# Changing a minibinder against a tautomerase family protein

The target is a tautomerase family protein from Micrococcales.

Target sequence: MPHIRVDLHESHRPRMAEISSALHASLVEGLVMPDDDLFQIFTLHAEGELVFSPTFPEAERDDIIYIQVLASHGYTPELKQQMYAAMVKNMAAIGIRQDTLLVSIVEIDGANNWHSPAKPVAA

Starting binder: NSSYYNYYYLYEYEYKYLKRMNEKLLKLAIKKGASKKLIKSIKEKGESLFEEMEEVMENSGVSDNDELYQRFRQLTTQFYRNLAEALAELAAQ

Here is the predicted structure of the unmutated complex.
């Protein structure tokens, strides 16, 4: 049910497959999400389009990756913390520092999260 | 009657999705060497909850019922609580 929006600098374009896999693994591990529930939106930005503090709150970042997880309401704080920890771990494994990540969970009512119907029945 | 079918497919989608999550939880518990008591608890709590969801789905085709929708949301919330509790027990073993 979750899907993610990711806003990141265009310099990441050559490694998009790695980032996609790391983030997907983080939802699978952290939220016990089914492996085949893969829905991601990447928006690549030119220099100057991503505005961020280099230091807030206790960082030394020269880059930012904004990650927005749109999920059905009901995930507990414990599950959310598990997902954040998985993101830190999996992104670090591909060389992306934890202090470049900004993650938000946007919770929606299940009635507002309608997935496409099943495939058509053949005529 | 056509609006009832939209709610049925919503319930059916979430029901199937939560069943897949519970299956994944069971596989994880087995892989991590969870006690037989914990594995049984995950199965029984899941089965009980999914049976109640099935009852909601069976009644959704009759009328648009706000009570059925609220009941389904409560069952979904309970599933996520059960999931978190099982994961906490796995971490504590």
């Amino acid at each position: 049910m979750p899907h993610i929006r990711v806003d990141l600098h265009e310099s990441h374009r050559p490694r998009m497959a790695e980032i996609s896999s790391a983030l997907h693994a983080s939802l699978v591990e952290g939220l016990v999400m089914p492996d085949d529930d893969l829905f991601q939106i990447f928006t690549l930005h030119a220099e100057g389009e991503l505005v961020f503090s280099p230091t807030f709150p206790e960082a030394e970042r020269d880059d930012i990756i904004y990650i927005q997880v749109l999920a059905s309401h009901g995930y507990t704080p414990e599950l959310k913390q598990q997902m954040y920890a998985a993101m830190v771990k999996n992104m670090a494994a591909i060389g992306i520092r934890q202090d470049t990540l900004l993650v938000s969970i946007v919770e929606i009512d299940g009635a507002n999260n309608w997935h496409s119907p099943a495939k058509p029945v053949a005529a | 009657n056509s609006s009832y079918y939209n709610y049925y497919y919503l319930y059916e989608y979430e029901y199937k999705y939560l069943k897949r999550m519970n299956e994944k939880l069971l596989k994880l518990a087995i892989k991590k060497g969870a006690s037989k008591k914990l594995i049984k608890s995950i199965k029984e709590k899941g089965e009980s909850l999914f049976e109640e969801m099935e009852e909601v789905m069976e009644n959704s085709g009759v009328s648009d019922n706000d009570e059925l929708y609220q009941r389904f949301r409560q069952l979904t919330t309970q599933f996520y609580r059960n999931l978190a509790e099982a994961l906490a027990e796995l971490a504590a073993q």

All structures and binding outcomes here are computed predictions, with no affinity measurements behind them.

## Tyr17 to Asn and Lys24 to Trp

This pair of changes in the binder's first helix is predicted to weaken binding. Tyr17 starts against the target's Met1, Pro34 and Asp37, hydrogen bonding to Asp37 and the Met1 backbone, while Lys24 forms a salt bridge with target Asp35. Asn probably lacks tyrosine's reach, and Trp has no charge, but the variant cannot be reliably placed and neither change can be singled out.

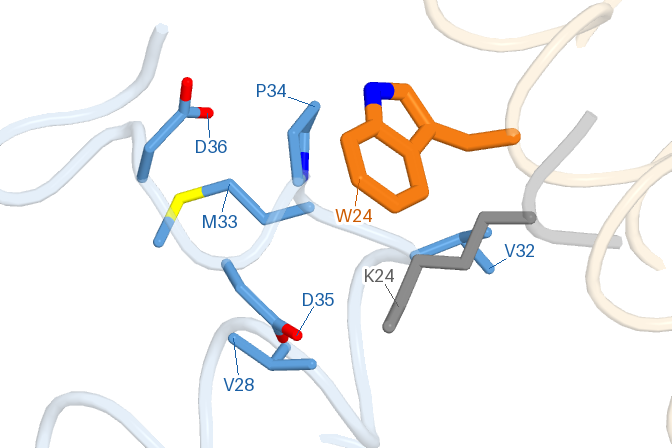
Lys24 to Trp near target Val32, Met33 and Asp35, with the old side chain gray, the new one orange and target residues blue. Each close-up shows one of several predicted models, with close polar atoms joined by dashes; some don't hold up in repeat predictions, and the text doesn't count them.

## Arg81 to Tyr and Leu87 to Phe

Weaker binding is predicted with these two aromatics in the third helix. Arg81 only grazes target Thr76, and Leu87 rests on target Val32. The rings may fit poorly, though no dependable model of the complex emerges to show it.

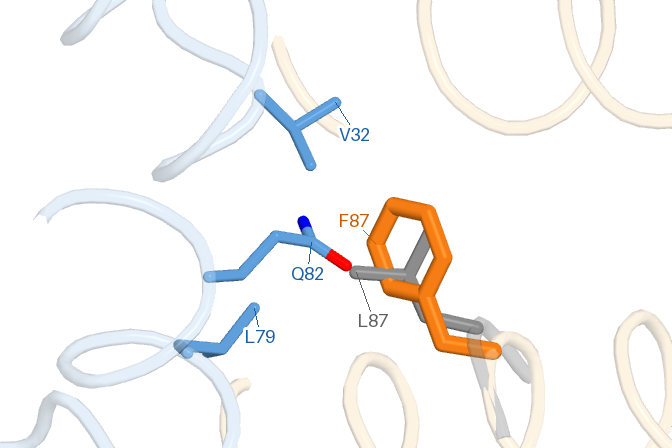
Leu87 to Phe beside target Val32, Leu79 and Gln82.

## Lys24 to Glu

Reversing this charge leaves predicted binding essentially unchanged. Glu24 gives up the salt bridge with target Asp35 and the packing against Val32 and Met33, touching Pro34 instead. The salt bridge seems dispensable, so the starting design remains the running best.

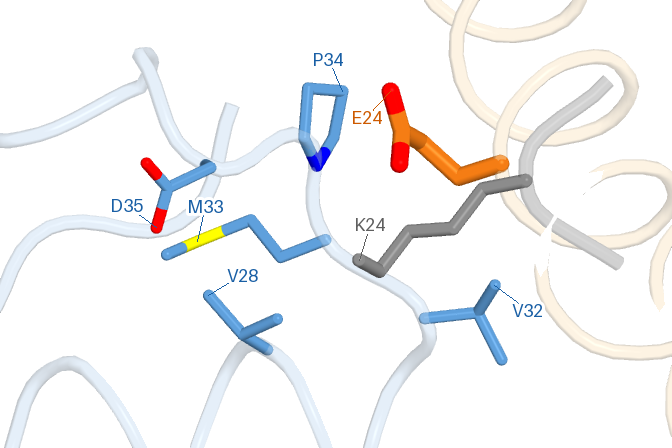
Lys24 to Glu alongside target Val32 through Asp35.

## Leu83 to Gln

This change is predicted to weaken binding. Leu83, in the third helix, lies against the target's Val32 and Leu79. The variant's placement is uncertain, but a polar amide is plausibly a poor partner for two hydrocarbon side chains.

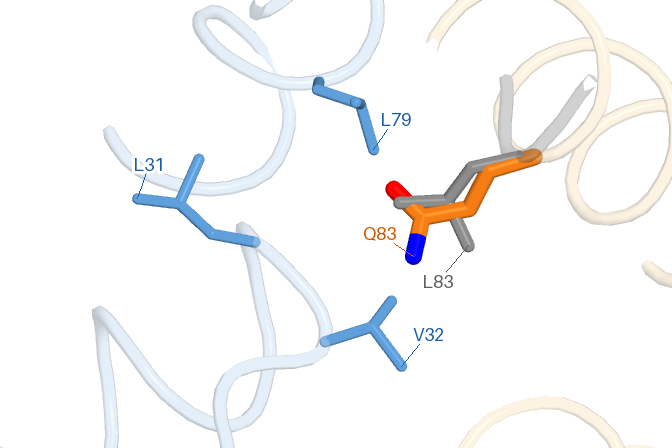
Leu83 to Gln near target Leu31, Val32 and Leu79.

## Tyr80 to Lys

Lysine here is predicted to strengthen binding greatly. It keeps the tyrosine's packing against target Gly74 and Tyr75 and adds a hydrogen bond to the backbone of target His73. Its long, flexible chain probably lies along the loop and delivers the amine to a carbonyl. Nearby, binder Arg73 gains contact with His73 and a salt bridge with target Asp109. This variant becomes the running best.

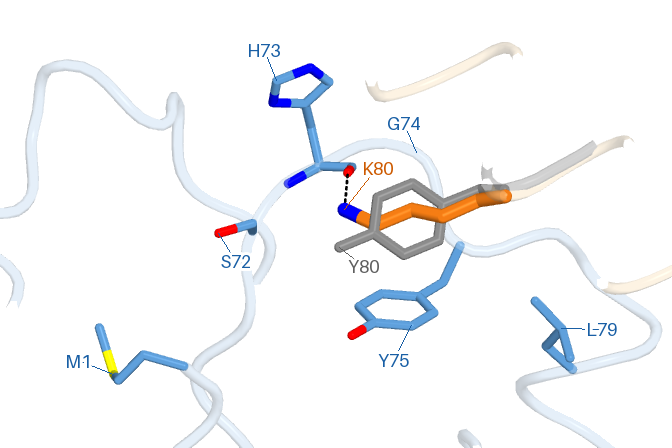
Tyr80 to Lys at target His73, Gly74 and Tyr75.

## Tyr17 to Ile and Leu87 to Gln

Together these are predicted to weaken binding sharply. Ile17 only brushes the target, losing the hydrogen bond to Asp37 and the packing on Pro34, whereas Gln87 still meets target Val32 as leucine does. That makes position 17 the likelier cause, although the pair does not isolate it.

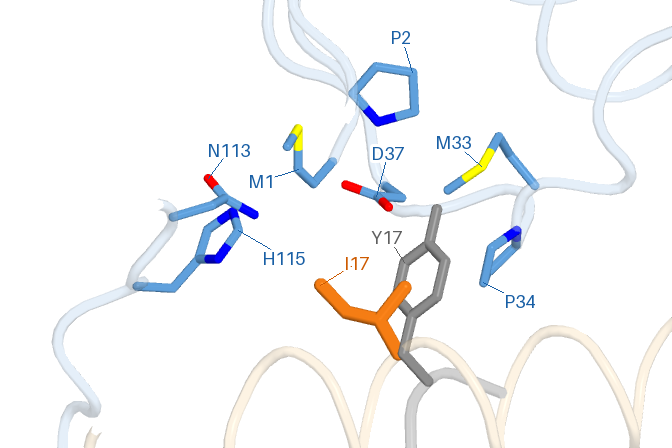
Tyr17 to Ile near target Met1, Pro34 and Asp37.

## Leu83 to Gln, with Lys80 present

On the current running best, this change is predicted to weaken binding severely. Again no reliable arrangement of the complex is found. Lys80 apparently cannot make up for losing leucine's nonpolar contact with target Val32 and Leu79.

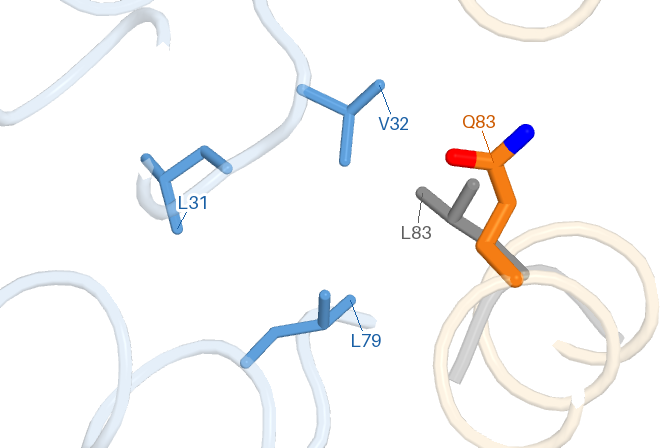
Leu83 to Gln facing target Val32 and Leu79.

## Tyr13 to Ser and Lys80 to Asn

Predicted binding falls steeply with these shorter side chains. Tyr13, in the first helix, normally leans on target His115, and Lys80 reaches the target's His73 backbone. Ser and Asn are probably too short to do the same, but the complex is too uncertain to divide the loss between them.

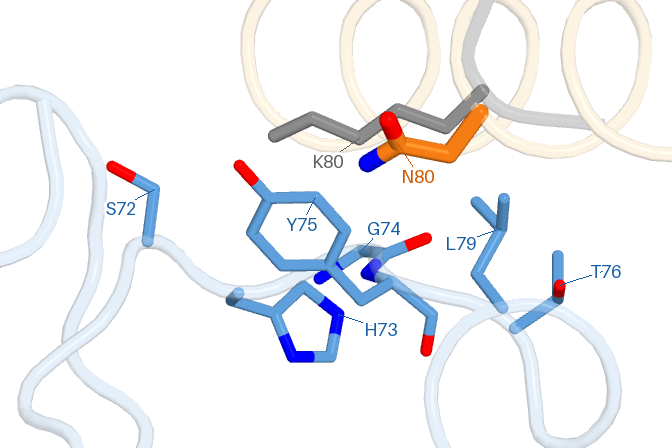
Lys80 to Asn near target His73, Gly74 and Tyr75.

## Tyr69 to Trp

The larger ring makes little difference to predicted binding. From the third helix, Trp69 keeps the hydrogen bond to target Asp109 and packs along Asp109, Gly110 and Ala111, though tyrosine's bonds to the backbone of the latter two disappear. Either aromatic hydrogen bond donor seems to serve, and Tyr69 stays.

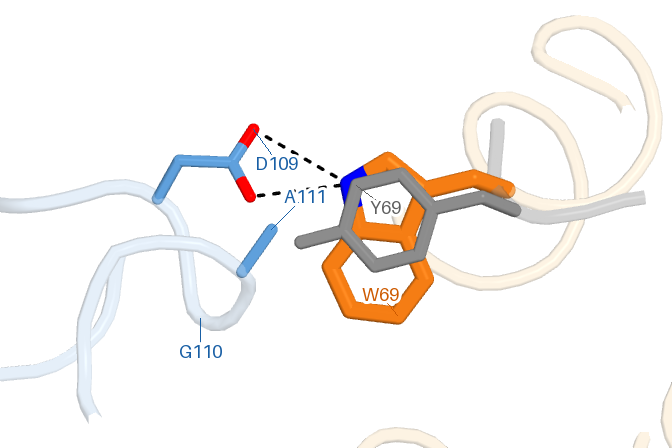
Tyr69 to Trp against target Asp109, Gly110 and Ala111.

## Gln74 to Asn and Ala84 to Thr

These third-helix changes are predicted to strengthen binding. Position 74 has no persistent target contact with either residue. Ala84 touches target Thr76 and Leu79; Thr84 hydrogen bonds to Thr76 and packs against it and Glu78. The new hydroxyl is the likelier source of the gain, though it is not tested alone, and binder Leu87 loosens from target Val32. Both changes enter the running best.

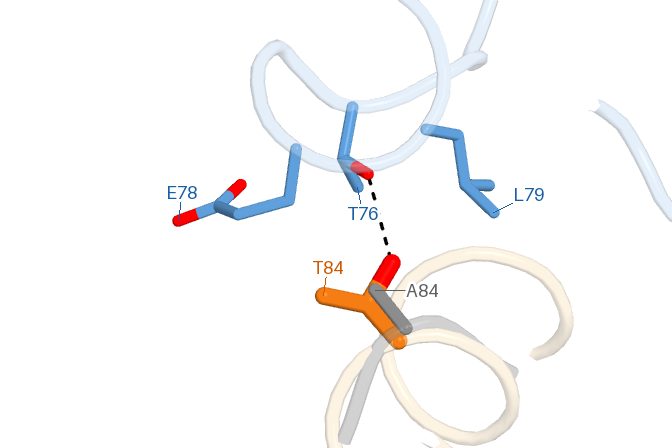
Ala84 to Thr beside target Thr76, Glu78 and Leu79.

## Arg73 to Ile and Leu83 to His

This combination is predicted to weaken binding greatly. Ile cannot reproduce binder Arg73's hydrogen bond to target His73 or its salt bridge with Asp109. At position 83, a polar ring replaces the leucine facing target Val32 and Leu79. Either could matter, and the variant yields no trustworthy structure of the complex.

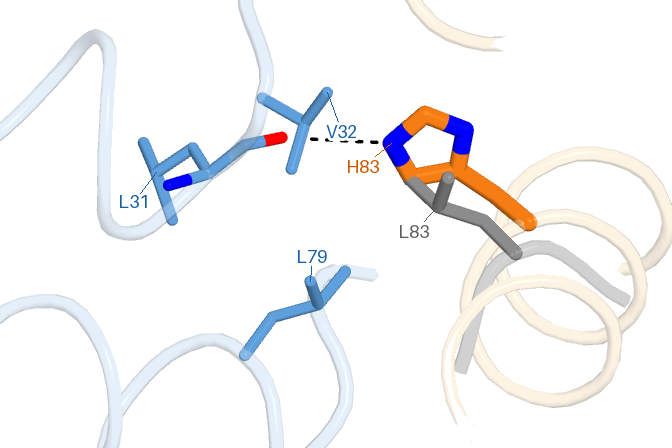
Leu83 to His near target Leu31, Val32 and Leu79.

## Arg20 to Lys and Leu87 to His

Much weaker binding is predicted for this pair. Arg20, in the first helix, covers target Pro34 and forms a salt bridge with Asp36, while Lys20 hardly reaches either. His87 actually gains contact, packing against target Val32 and hydrogen bonding to Gln82. The contacts thus point to position 20, where arginine's reach and broad guanidinium may matter beyond charge alone.

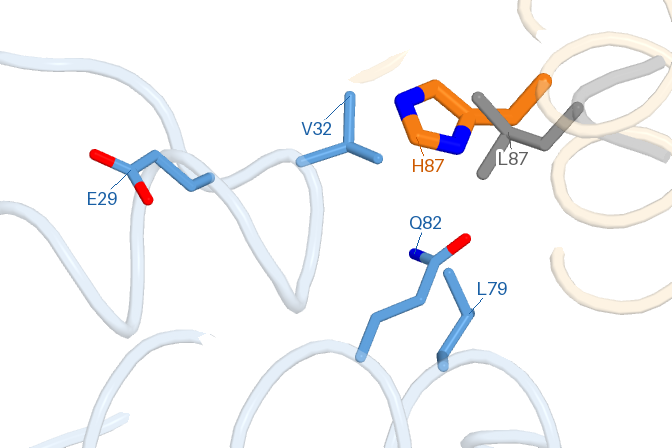
Leu87 to His beside target Val32, Leu79 and Gln82.

## Tyr17 to Trp and Arg73 to Leu

These changes are predicted to weaken binding substantially. Trp17 retains the packing and the hydrogen bond to target Asp37 and adds Pro2, but loses the bond to the Met1 backbone. Leu73 only skims target Asp109 and Gly110, giving up arginine's salt bridge and its hold on His73. Both positions lose polar contacts, so both may contribute.

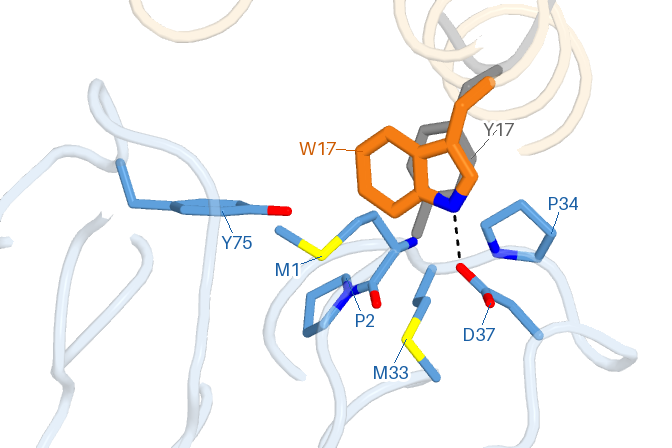
Tyr17 to Trp among target Met1, Pro2, Pro34 and Asp37.

## Lys24 to Glu and Leu83 to Glu

The two glutamates are predicted to weaken binding sharply. Glu24 touches only target Pro34, and Glu83 keeps Val32 but loses Leu79. Since Glu24 alone is tolerated in the starting design, the likelier problem is the charge at position 83, pressed against a nonpolar patch.

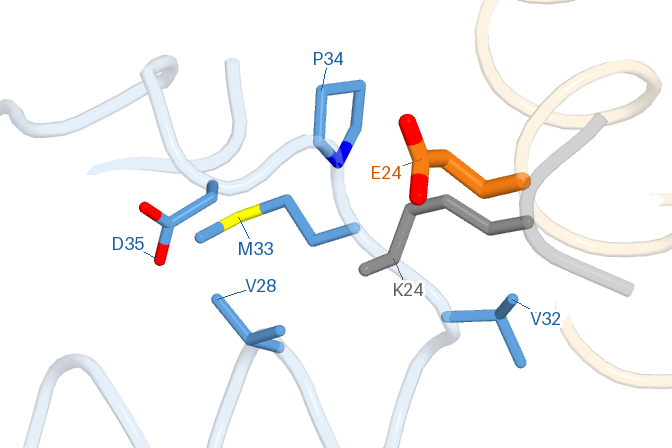
Lys24 to Glu near target Val32, Pro34 and Asp35.

## Lys24 to Ala and Leu28 to Arg

Stronger binding is predicted for this first-helix pair. Ala24 gives up the salt bridge with target Asp35 and only grazes Val32. Binder Leu28 makes no lasting contact, but Arg28 packs against target Glu29 and hydrogen bonds to the backbone of target Val28 and Glu29, where carbonyls near a helix end would suit a positive group. Elsewhere, binder Glu14 bonds to target Ser72 and binder Met21 meets target Tyr75.

Arg28 plausibly drives the gain, though Ala24 may help by making room. Both are carried into the running best.

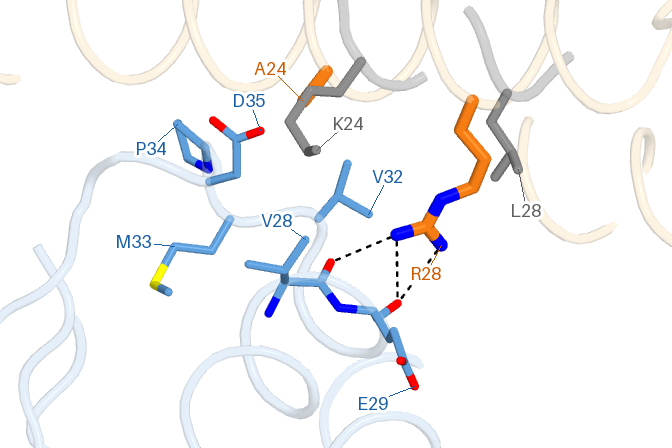
Lys24 to Ala and Leu28 to Arg near target Val28, Glu29, Val32 and Asp35.

## Leu10 to Met

Predicted binding is about the same with methionine. Met10, early in the first helix, packs against target Ala111, which leucine only brushes. This small peripheral contact seems to add little, and Leu10 stays.

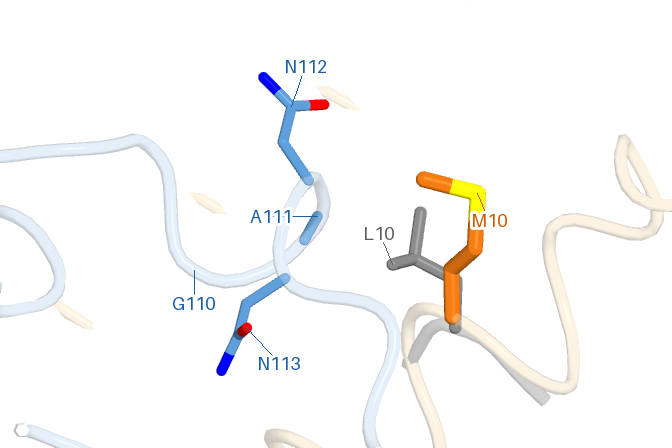
Leu10 to Met near target Gly110, Ala111 and Asn113.

## Lys43 to Glu

This charge reversal has no appreciable effect on predicted binding. Position 43 sits in the second helix, and neither residue makes sustained contact with the target. The running best keeps its lysine.

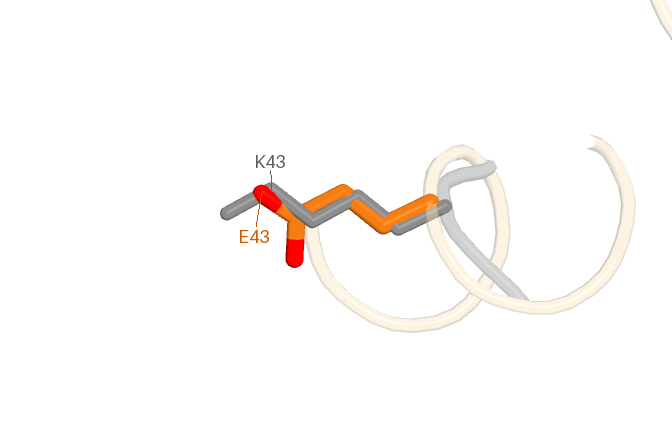
Lys43 to Glu, with no target residue close enough to be drawn.

## Tyr17 to Trp

On its own, this change is predicted to weaken binding. Trp17 again hydrogen bonds to target Asp37 and packs against Met1, Pro2 and Pro34, but lacks the bond to the Met1 backbone. Tyrosine's hydroxyl can both donate and accept, whereas the indole NH only donates, which may explain the preference. The loss is smaller than in the earlier variant with Leu73, suggesting that Arg73 also matters.

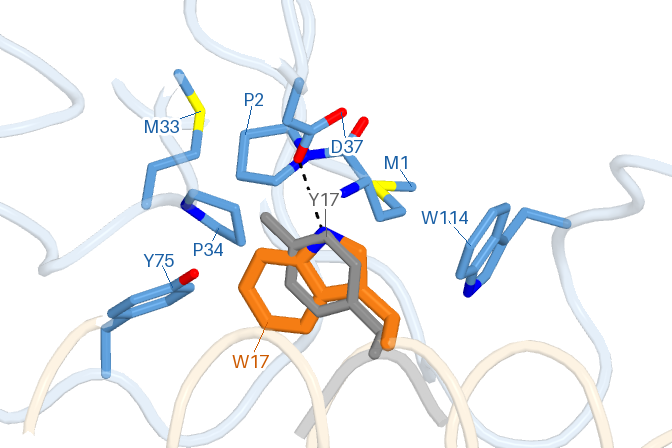
Tyr17 to Trp beside target Met1, Pro2, Pro34 and Asp37.

## The resulting design

The overall best carries Lys24 to Ala, Leu28 to Arg, Gln74 to Asn, Tyr80 to Lys and Ala84 to Thr. It is predicted to bind far more strongly than the starting design, with a confidently modelled interface.

Its sequence: NSSYYNYYYLYEYEYKYLKRMNEALLKRAIKKGASKKLIKSIKEKGESLFEEMEEVMENSGVSDNDELYQRFRNLTTQFKRNLTEALAELAAQ

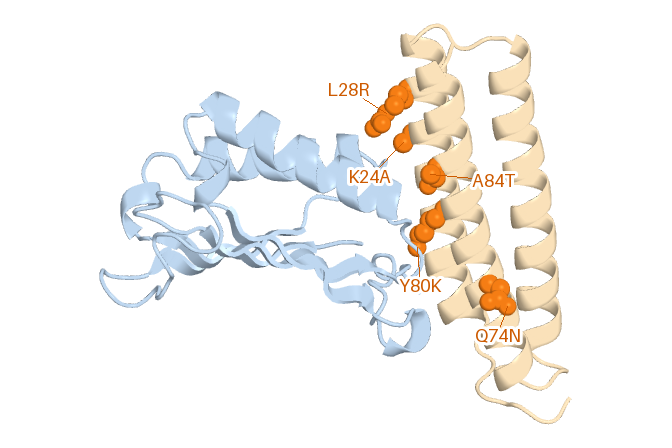
The whole final complex, with the target pale blue, the binder pale orange and side chains that differ from the start as orange spheres.

## What this target wants

The predictions favor a binder that uses its first and third helices to combine packing with well-placed hydrogen bonds, often to target backbone. On the third helix, the clearest preferences are lysine at 80, reaching the target's His73 backbone, and leucine at 83, covering target Val32 and Leu79. Position 69 accepts Tyr or Trp against target Asp109. Evidence from paired changes also favors Arg73 for that aspartate and a small hydroxyl side chain at 84 for target Thr76.

On the first helix, the predictions favor tyrosine at 17, linking the target's Met1 backbone and Asp37. With less direct support, they favor arginine at 20 for target Pro34 and Asp36, and arginine at 28 for the backbone of target Val28 and Glu29. Position 24 need not be positive, and the changes tried at 10 and 43 matter little.

The main things to avoid are polar or charged residues at 83, replacing Tyr17 even with another large aromatic, and probably shortening the side chains at 20, 73 and 80.